Q: The target is the bacterial Fe2+ transport protein FeoA: MIFRSRRAAKALAHHEHEIGCTSLCCAKSGQSLCVTRLCGGANECAKLRELGVREGALVTVLQHGTPILIRIDGARFGIGQSAAENVLCDVIG

The starting nanobody, numbered sequentially, is: EVQLVESGGGLVQPGGSLRLSCAASGRTFSSLGMGWFRQAPGKGRELVASIFKDGSITYYPDSVEGRFTISRDNAKRMVYLQMNSLRAEDTAVYYCAADDGDGGFVDYNYWGQGTQVTVSS

The two are predicted to dock like this:
């Protein structure tokens, strides 16, 4: 059970226990990631979630850079630097 | 209201490239999400690329297999679709569309008249 009891204090800093946590803008080509948080504006985050870029989504990084190219569920996304900074992920492979 | 006019369609050989343009007039273009759709004879319209109002995010369905690139120039009120490695199955009428909601690309309310792309030897 992932629990948030100490997360209010750590929300000021981030999730403390994640090994390999990164923002999408720092991911490398070939990495596999899991989206953990969307920190952008509320309307834009809602639209991203409708397209499949949401908490729990499994991401493959196709090409590092600006924009970063990723794949989720067979669809490709090009994510610009500022938007990628607002997509937080766990590195899983 | 928003008016969209596509151009750049035509006949091209398999393996070739084509760049479609979409000129927008009316409401503030920089607040619109944009997309390209295509419709082959006897089929429904299919989204092939989308772009946020500020260009920060693009989306491509798996069906275009990384061969298409959408871009926008907000100062010129233009949206482009670069199509590479074209195949016969890409033959369709291509439509530019705009989402006037929050600048995303989910609910397209405005449509152009379309431009024909034919890929044939």
């Amino acid at each position: 059970m992932i629990f948030r009891s100490r997360r209010a204090a750590k929300a000021l800093a981030h999730h403390e226990h994640e090994i390999g946590c990164t923002s999408l803008c720092c991911a490398k080509s070939g990495q596999s990631l899991c989206v953990t948080r969307l920190c952008g504006g509320a309307n834009e985050c809602a639209k991203l979630r409708e397209l499949g870029v949401r908490e729990g989504a499994l991401v493959t990084v196709l090409q590092h850079g600006t924009p970063i190219l990723i794949r989720i569920d067979g669809a490709r996304f090009g994510i610009g630097q500022s938007a990628a900074e607002n997509v937080l992920c766990d590195v899983i492979g | 209201e928003v008016q969209l006019v596509e151009s750049g369609g035509g006949l091209v050989q398999p393996g070739g490239s084509l760049r479609l343009s979409c000129a927008a007039s009316g409401r503030t273009f920089s607040s619109l999400g944009m997309g390209w759709f295509r419709q082959a004879p006897g089929k429904g319209r299919e989204l092939v690329a989308s772009i946020f109002k500020d260009g920060s995010i693009t989306y491509y369905p798996d069906s275009v297999e990384g061969r298409f690139t959408i871009s926008r120039d907000n100062a010129k009120r233009m949206v482009y679709l670069q199509m590479n490695s074209l195949r016969a199955e890409d033959t369709a009428v291509y439509y530019c569309a705009a989402d006037d909601g929050d600048g995303g690309f989910v609910d397209y309310n405005y449509w152009g008249q379309g431009t024909q792309v034919t890929v044939s030897s």

A: Every structure and binding outcome here is a prediction, not a measurement.

Q: What comes of mutating the nanobody's isoleucine 57 to tyrosine and valine 106 to leucine?

A: In CDR2, Ile57 rests against FeoA's Leu48, Ile79 and Ala83; in CDR3, Val106 grazes its Glu50. The mutant ranks lower than the start, which remains the reference. No reliable pose emerges, perhaps because tyrosine is too bulky there.

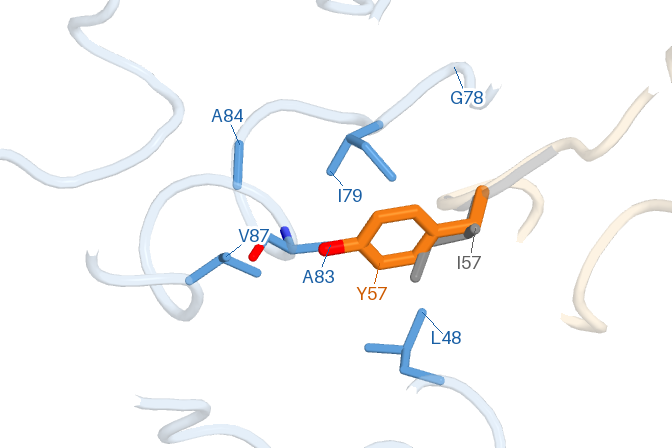
Isoleucine 57 to tyrosine, overlaid on the reference near target Leu48 and Ile79, with the old side chain gray, the new orange and the target blue. These views use one predicted model apiece and draw its polar contacts as dashes; the discussion ignores those that don't recur across predictions.

Q: And phenylalanine 52 to methionine with tyrosine 59 to glutamate?

A: Both lie in CDR2, where Phe52 contacts target Glu44 and Leu48, and Tyr59 target Ala75 and Phe77. The pair is predicted to impair binding. Its placement is uncertain; glutamate's charge may suit those nonpolar neighbors poorly.

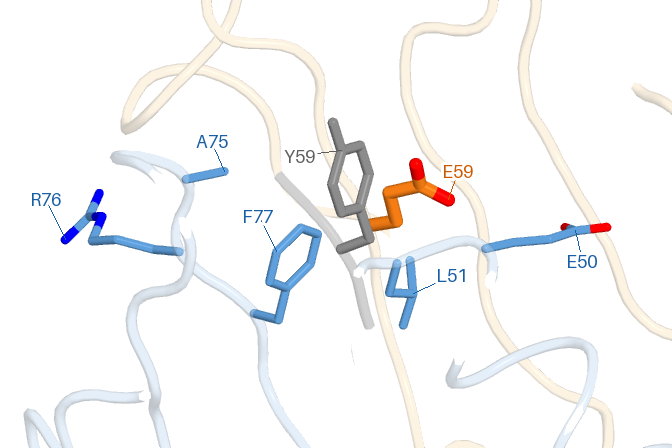
Tyrosine 59 to glutamate, beside target Ala75 and Phe77.

Q: What about tyrosine 59 to valine, aspartate 99 to asparagine and valine 106 to asparagine?

A: Tyr59 meets FeoA's Ala75 and Phe77, Val106 brushes its Glu50, and CDR3's Asp99 has no lasting contact. This mutant scores above the reference and replaces it. Val59 lies against target Leu51 and Phe77, Phe52 also gains Leu51, and neither asparagine makes steady contact. Covering that leucine may help, but no mutation is isolated.

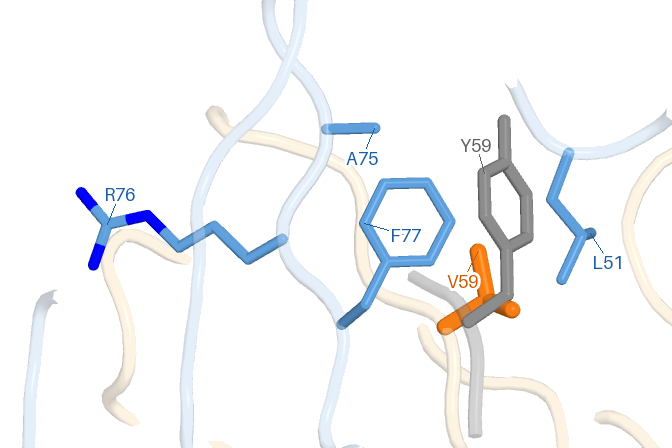
Tyrosine 59 to valine, beside target Leu51 and Phe77.

Q: How do phenylalanine 52 to glutamate and isoleucine 57 to serine fare?

A: Phe52 now touches target Lys47 and Leu51, and Ile57 target Leu48, Leu51 and Ile79. The mutant ranks far lower. It finds no dependable pose, plausibly because polar groups replace hydrophobic packing.

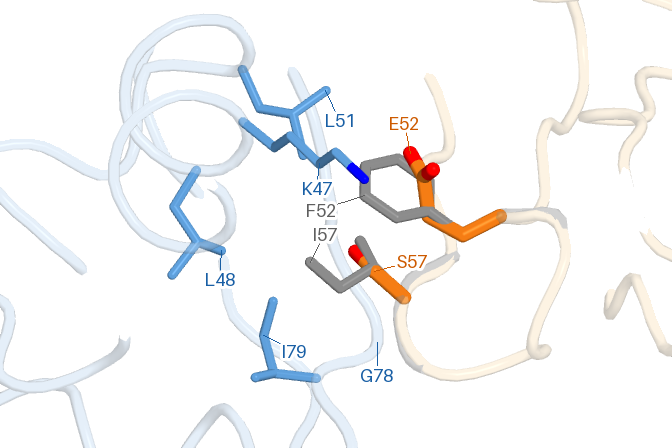
Phenylalanine 52 to glutamate and isoleucine 57 to serine, overlaid near target Lys47 and Leu48.

Q: And valine 59 to tyrosine with glycine 101 to tyrosine?

A: Val59 contacts target Leu51 and Phe77; Gly101, in CDR3, has no regular partner. The pair is predicted to be beneficial and enters the reference. Tyr59 keeps both contacts and adds target Ala75, though binder Asp62 loses a backbone hydrogen bond to target Gly74. Tyr101 makes no steady contact, so broader packing at 59 is one possible explanation.

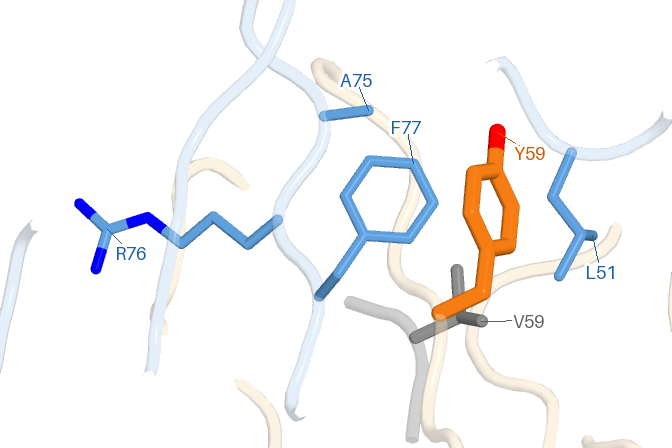
Valine 59 to tyrosine, among target Leu51, Ala75 and Phe77.

Q: What of glycine 104 to serine and asparagine 106 to isoleucine?

A: These CDR3 residues skim target Leu51 and Glu50, respectively. The mutant scores far below the reference. It cannot be placed reliably, which such faint contacts do not explain.

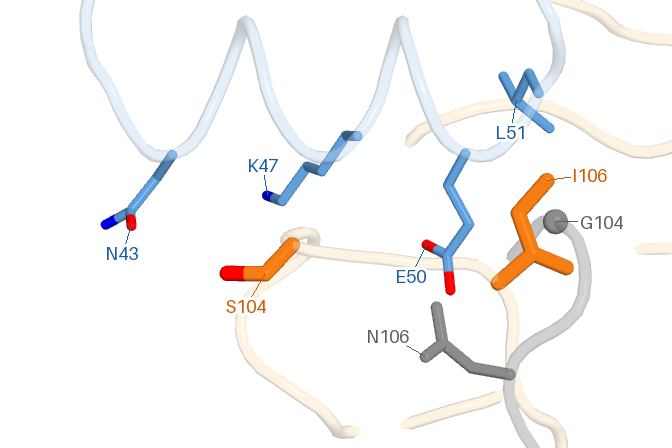
Glycine 104 to serine and asparagine 106 to isoleucine, overlaid near target Glu50 and Leu51.

Q: And phenylalanine 52 to lysine, serine 56 to methionine and tyrosine 59 to leucine?

A: The two rings together cover target Lys47, Leu51, Ala75 and Phe77, while CDR2's Ser56 hydrogen-bonds to target Gly80, backbone to backbone. The trio is predicted to be strongly deleterious. The pose is unresolved; lost aromatic packing and repulsion from Lys47 could both contribute.

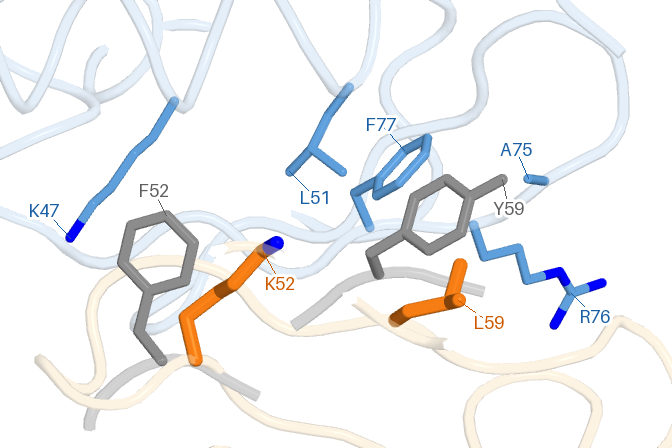
Phenylalanine 52 to lysine and tyrosine 59 to leucine, near target Lys47 and Phe77.

Q: What happens with isoleucine 57 to glycine and asparagine 99 to aspartate?

A: Ile57 nestles against target Leu48 and Ile79; Asn99 has no stable contact. This mutant ranks much lower. No clear pose forms, and glycine may leave a hydrophobic gap.

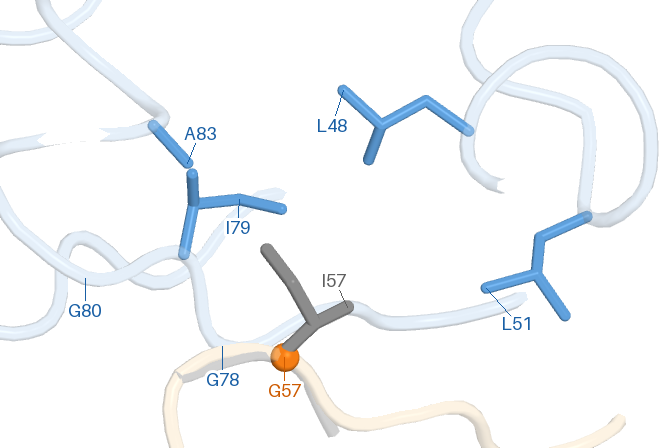
Isoleucine 57 to glycine, overlaid near target Leu48 and Ile79.

Q: How about serine 56 to asparagine, isoleucine 57 to glycine and tyrosine 59 to phenylalanine?

A: Ser56 bonds to FeoA's Gly80, Ile57 meets its Leu48 and Ile79, and Tyr59 its Leu51, Ala75 and Phe77. The combination is predicted to impair binding greatly. Its placement is unreliable. Since 59 keeps a ring, glycine is a likely suspect, though not isolated.

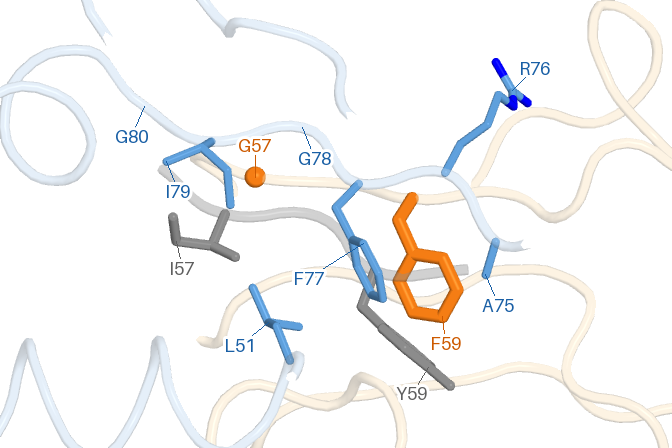
Isoleucine 57 to glycine and tyrosine 59 to phenylalanine, near target Phe77 and Ile79.

Q: And phenylalanine 52 to tryptophan with threonine 58 to glycine?

A: Phe52 leans on target Lys47 and Leu51, and CDR2's Thr58 hydrogen-bonds to the backbone of target Gly78. The result scores far below the reference. It lacks a trustworthy pose: tryptophan may crowd the target's helix, or flexible glycine may loosen the backbone pairing.

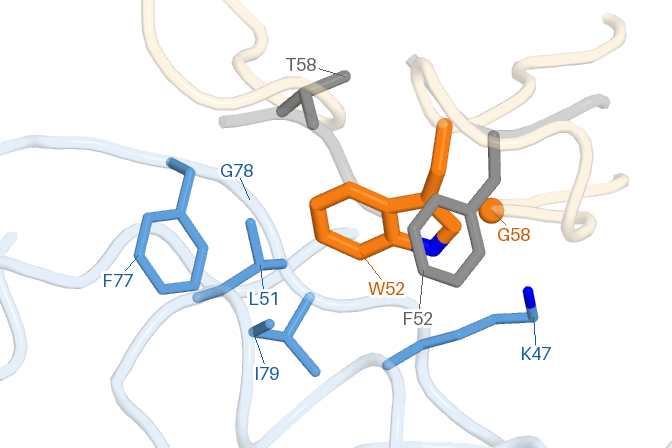
Phenylalanine 52 to tryptophan and threonine 58 to glycine, near target Leu51 and Gly78.

Q: What do isoleucine 57 to threonine and threonine 58 to asparagine do?

A: Ile57 touches FeoA's Leu48 and Ile79, and Thr58 bonds to its Gly78. The mutant ranks far lower. Its pose is uncertain; threonine retains isoleucine's branching but may be too polar.

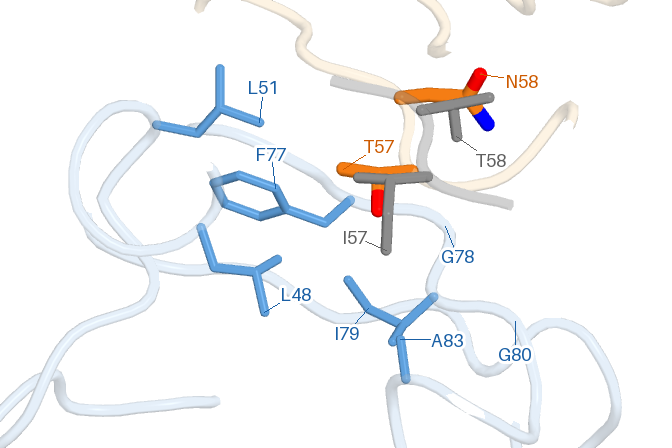
Isoleucine 57 to threonine and threonine 58 to asparagine, overlaid near target Gly78 and Ile79.

Q: And isoleucine 57 to glycine with asparagine 106 to leucine?

A: Ile57 sits against target Leu48 and Ile79, while Asn106 just reaches target Glu50. The pair is predicted to be highly deleterious. No firm pose appears, consistent with 57 needing a nonpolar side chain.

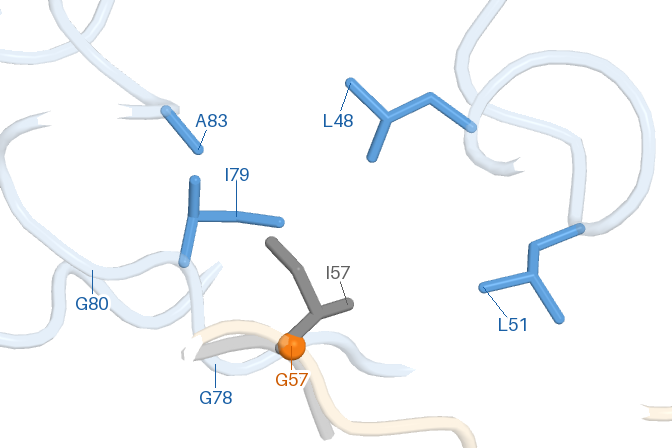
Isoleucine 57 to glycine, overlaid near target Leu48, Leu51 and Ile79.

Q: What about isoleucine 57 to valine and glycine 104 to serine?

A: Ile57 contacts FeoA's Leu48 and Ile79, and Gly104 grazes its Leu51. This mutant ranks far higher and becomes the reference. Val57 keeps only Leu48, and Ser104 has no steady contact. Binder Phe52 shifts from Leu51 to Leu48, Tyr101 replaces Asp102 against target Lys47, and binder Lys53 no longer sits near that like charge. Repacking and reduced repulsion may explain the gain, which cannot be assigned to either mutation alone.

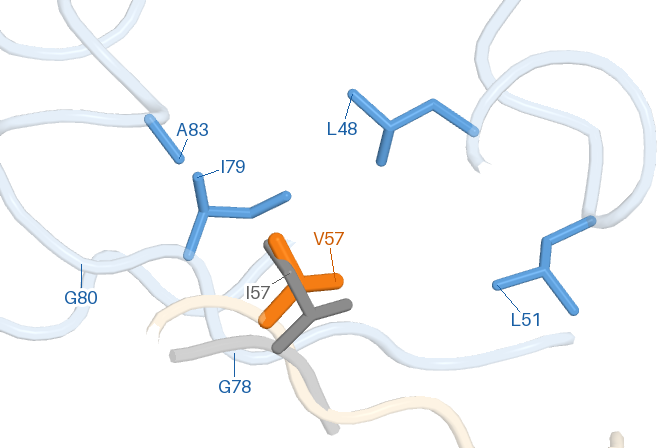
Isoleucine 57 to valine, beside target Leu48 and Ile79.

Q: And asparagine 99 to aspartate with asparagine 106 to isoleucine?

A: Asn99 lacks a consistent partner, and Asn106 brushes target Glu50 and Leu51. The mutant scores far below the reference. Its pose is undetermined, and the contacts offer no explanation.

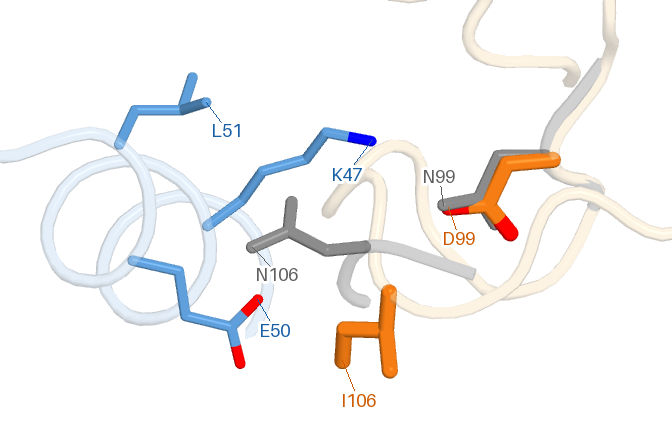
Asparagine 99 to aspartate and asparagine 106 to isoleucine, overlaid with target Glu50 and Leu51.

Q: How do serine 50 to lysine and phenylalanine 52 to tyrosine fare?

A: CDR2's Ser50 makes no lasting contact; Phe52 presses on target Lys47 and Leu48. The pair is predicted to impair binding sharply. Binder Lys50 only grazes FeoA's Leu51, and Tyr52 skims its Glu44, Lys47, Leu48 and Leu51. Added bulk and polarity may unseat the ring.

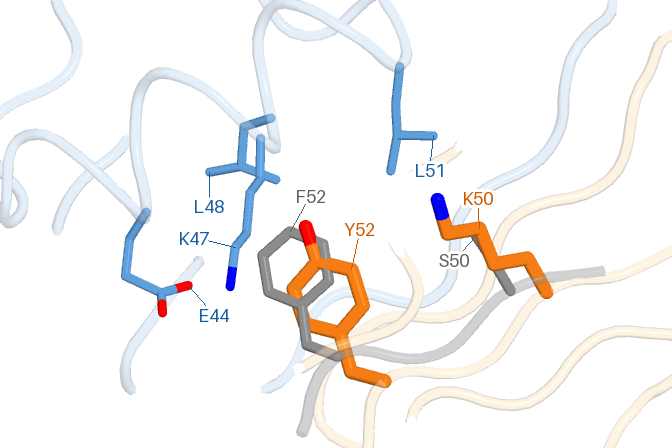
Serine 50 to lysine and phenylalanine 52 to tyrosine, near target Lys47, Leu48 and Leu51.

Q: And aspartate 102 to threonine with asparagine 106 to isoleucine?

A: CDR3's Asp102 now has no steady contact, and Asn106 lightly touches target Glu50 and Leu51. The mutant ranks much lower. Thr102 remains unengaged, while Ile106 settles against Glu50. A nonpolar group beside that charge may be unfavorable, but the cause is unclear.

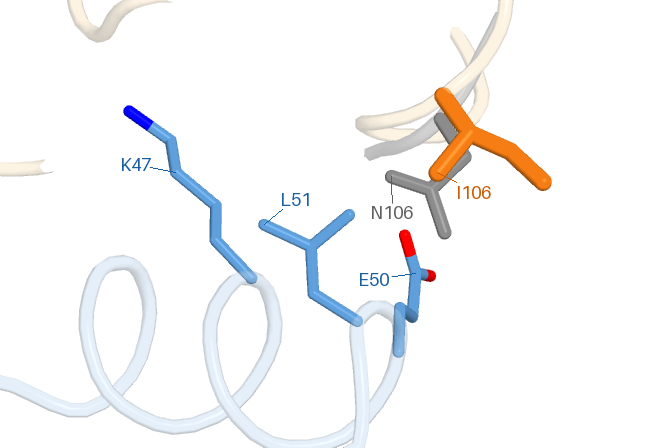
Asparagine 106 to isoleucine, beside target Glu50 and Leu51.

Q: Which design ranks highest overall?

A: It carries isoleucine 57 to valine, aspartate 99 to asparagine, glycine 101 to tyrosine, glycine 104 to serine and valine 106 to asparagine. It scores far above the start, with a confidently predicted interface: EVQLVESGGGLVQPGGSLRLSCAASGRTFSSLGMGWFRQAPGKGRELVASIFKDGSVTYYPDSVEGRFTISRDNAKRMVYLQMNSLRAEDTAVYYCAANDYDGSFNDYNYWGQGTQVTVSS

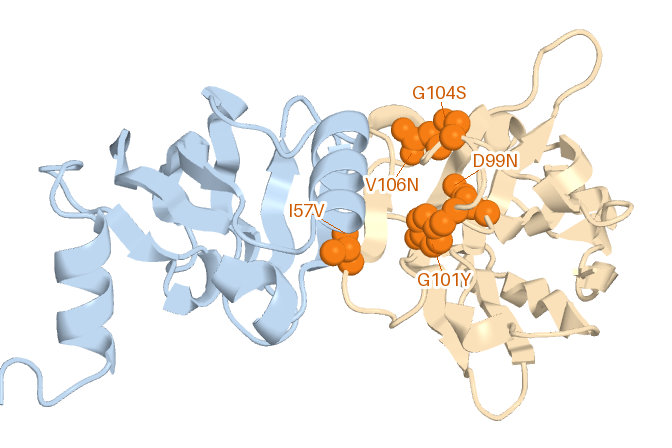
The final complex, with FeoA pale blue, the nanobody pale orange and side chains that differ from the start as orange spheres.

Q: What does FeoA want from a binder?

A: The predictions favor a strand pairing with its own: binder Ser56, Thr58 and framework Tyr60 form backbone hydrogen bonds to target Gly80, Gly78 and Arg76. Around it they favor hydrophobic packing, with Phe52 on target Lys47 and Leu48, a compact valine at 57 on Leu48, and Tyr59 across target Leu51, Ala75 and Phe77, though valine is tolerated at 59. Tyr101 adds contact with Lys47.

They disfavor glycine, polar residues or tyrosine at 57, replacing Phe52 or Thr58, and leucine or isoleucine at 106. Because every mutant combines mutations, these single-position preferences remain inferences.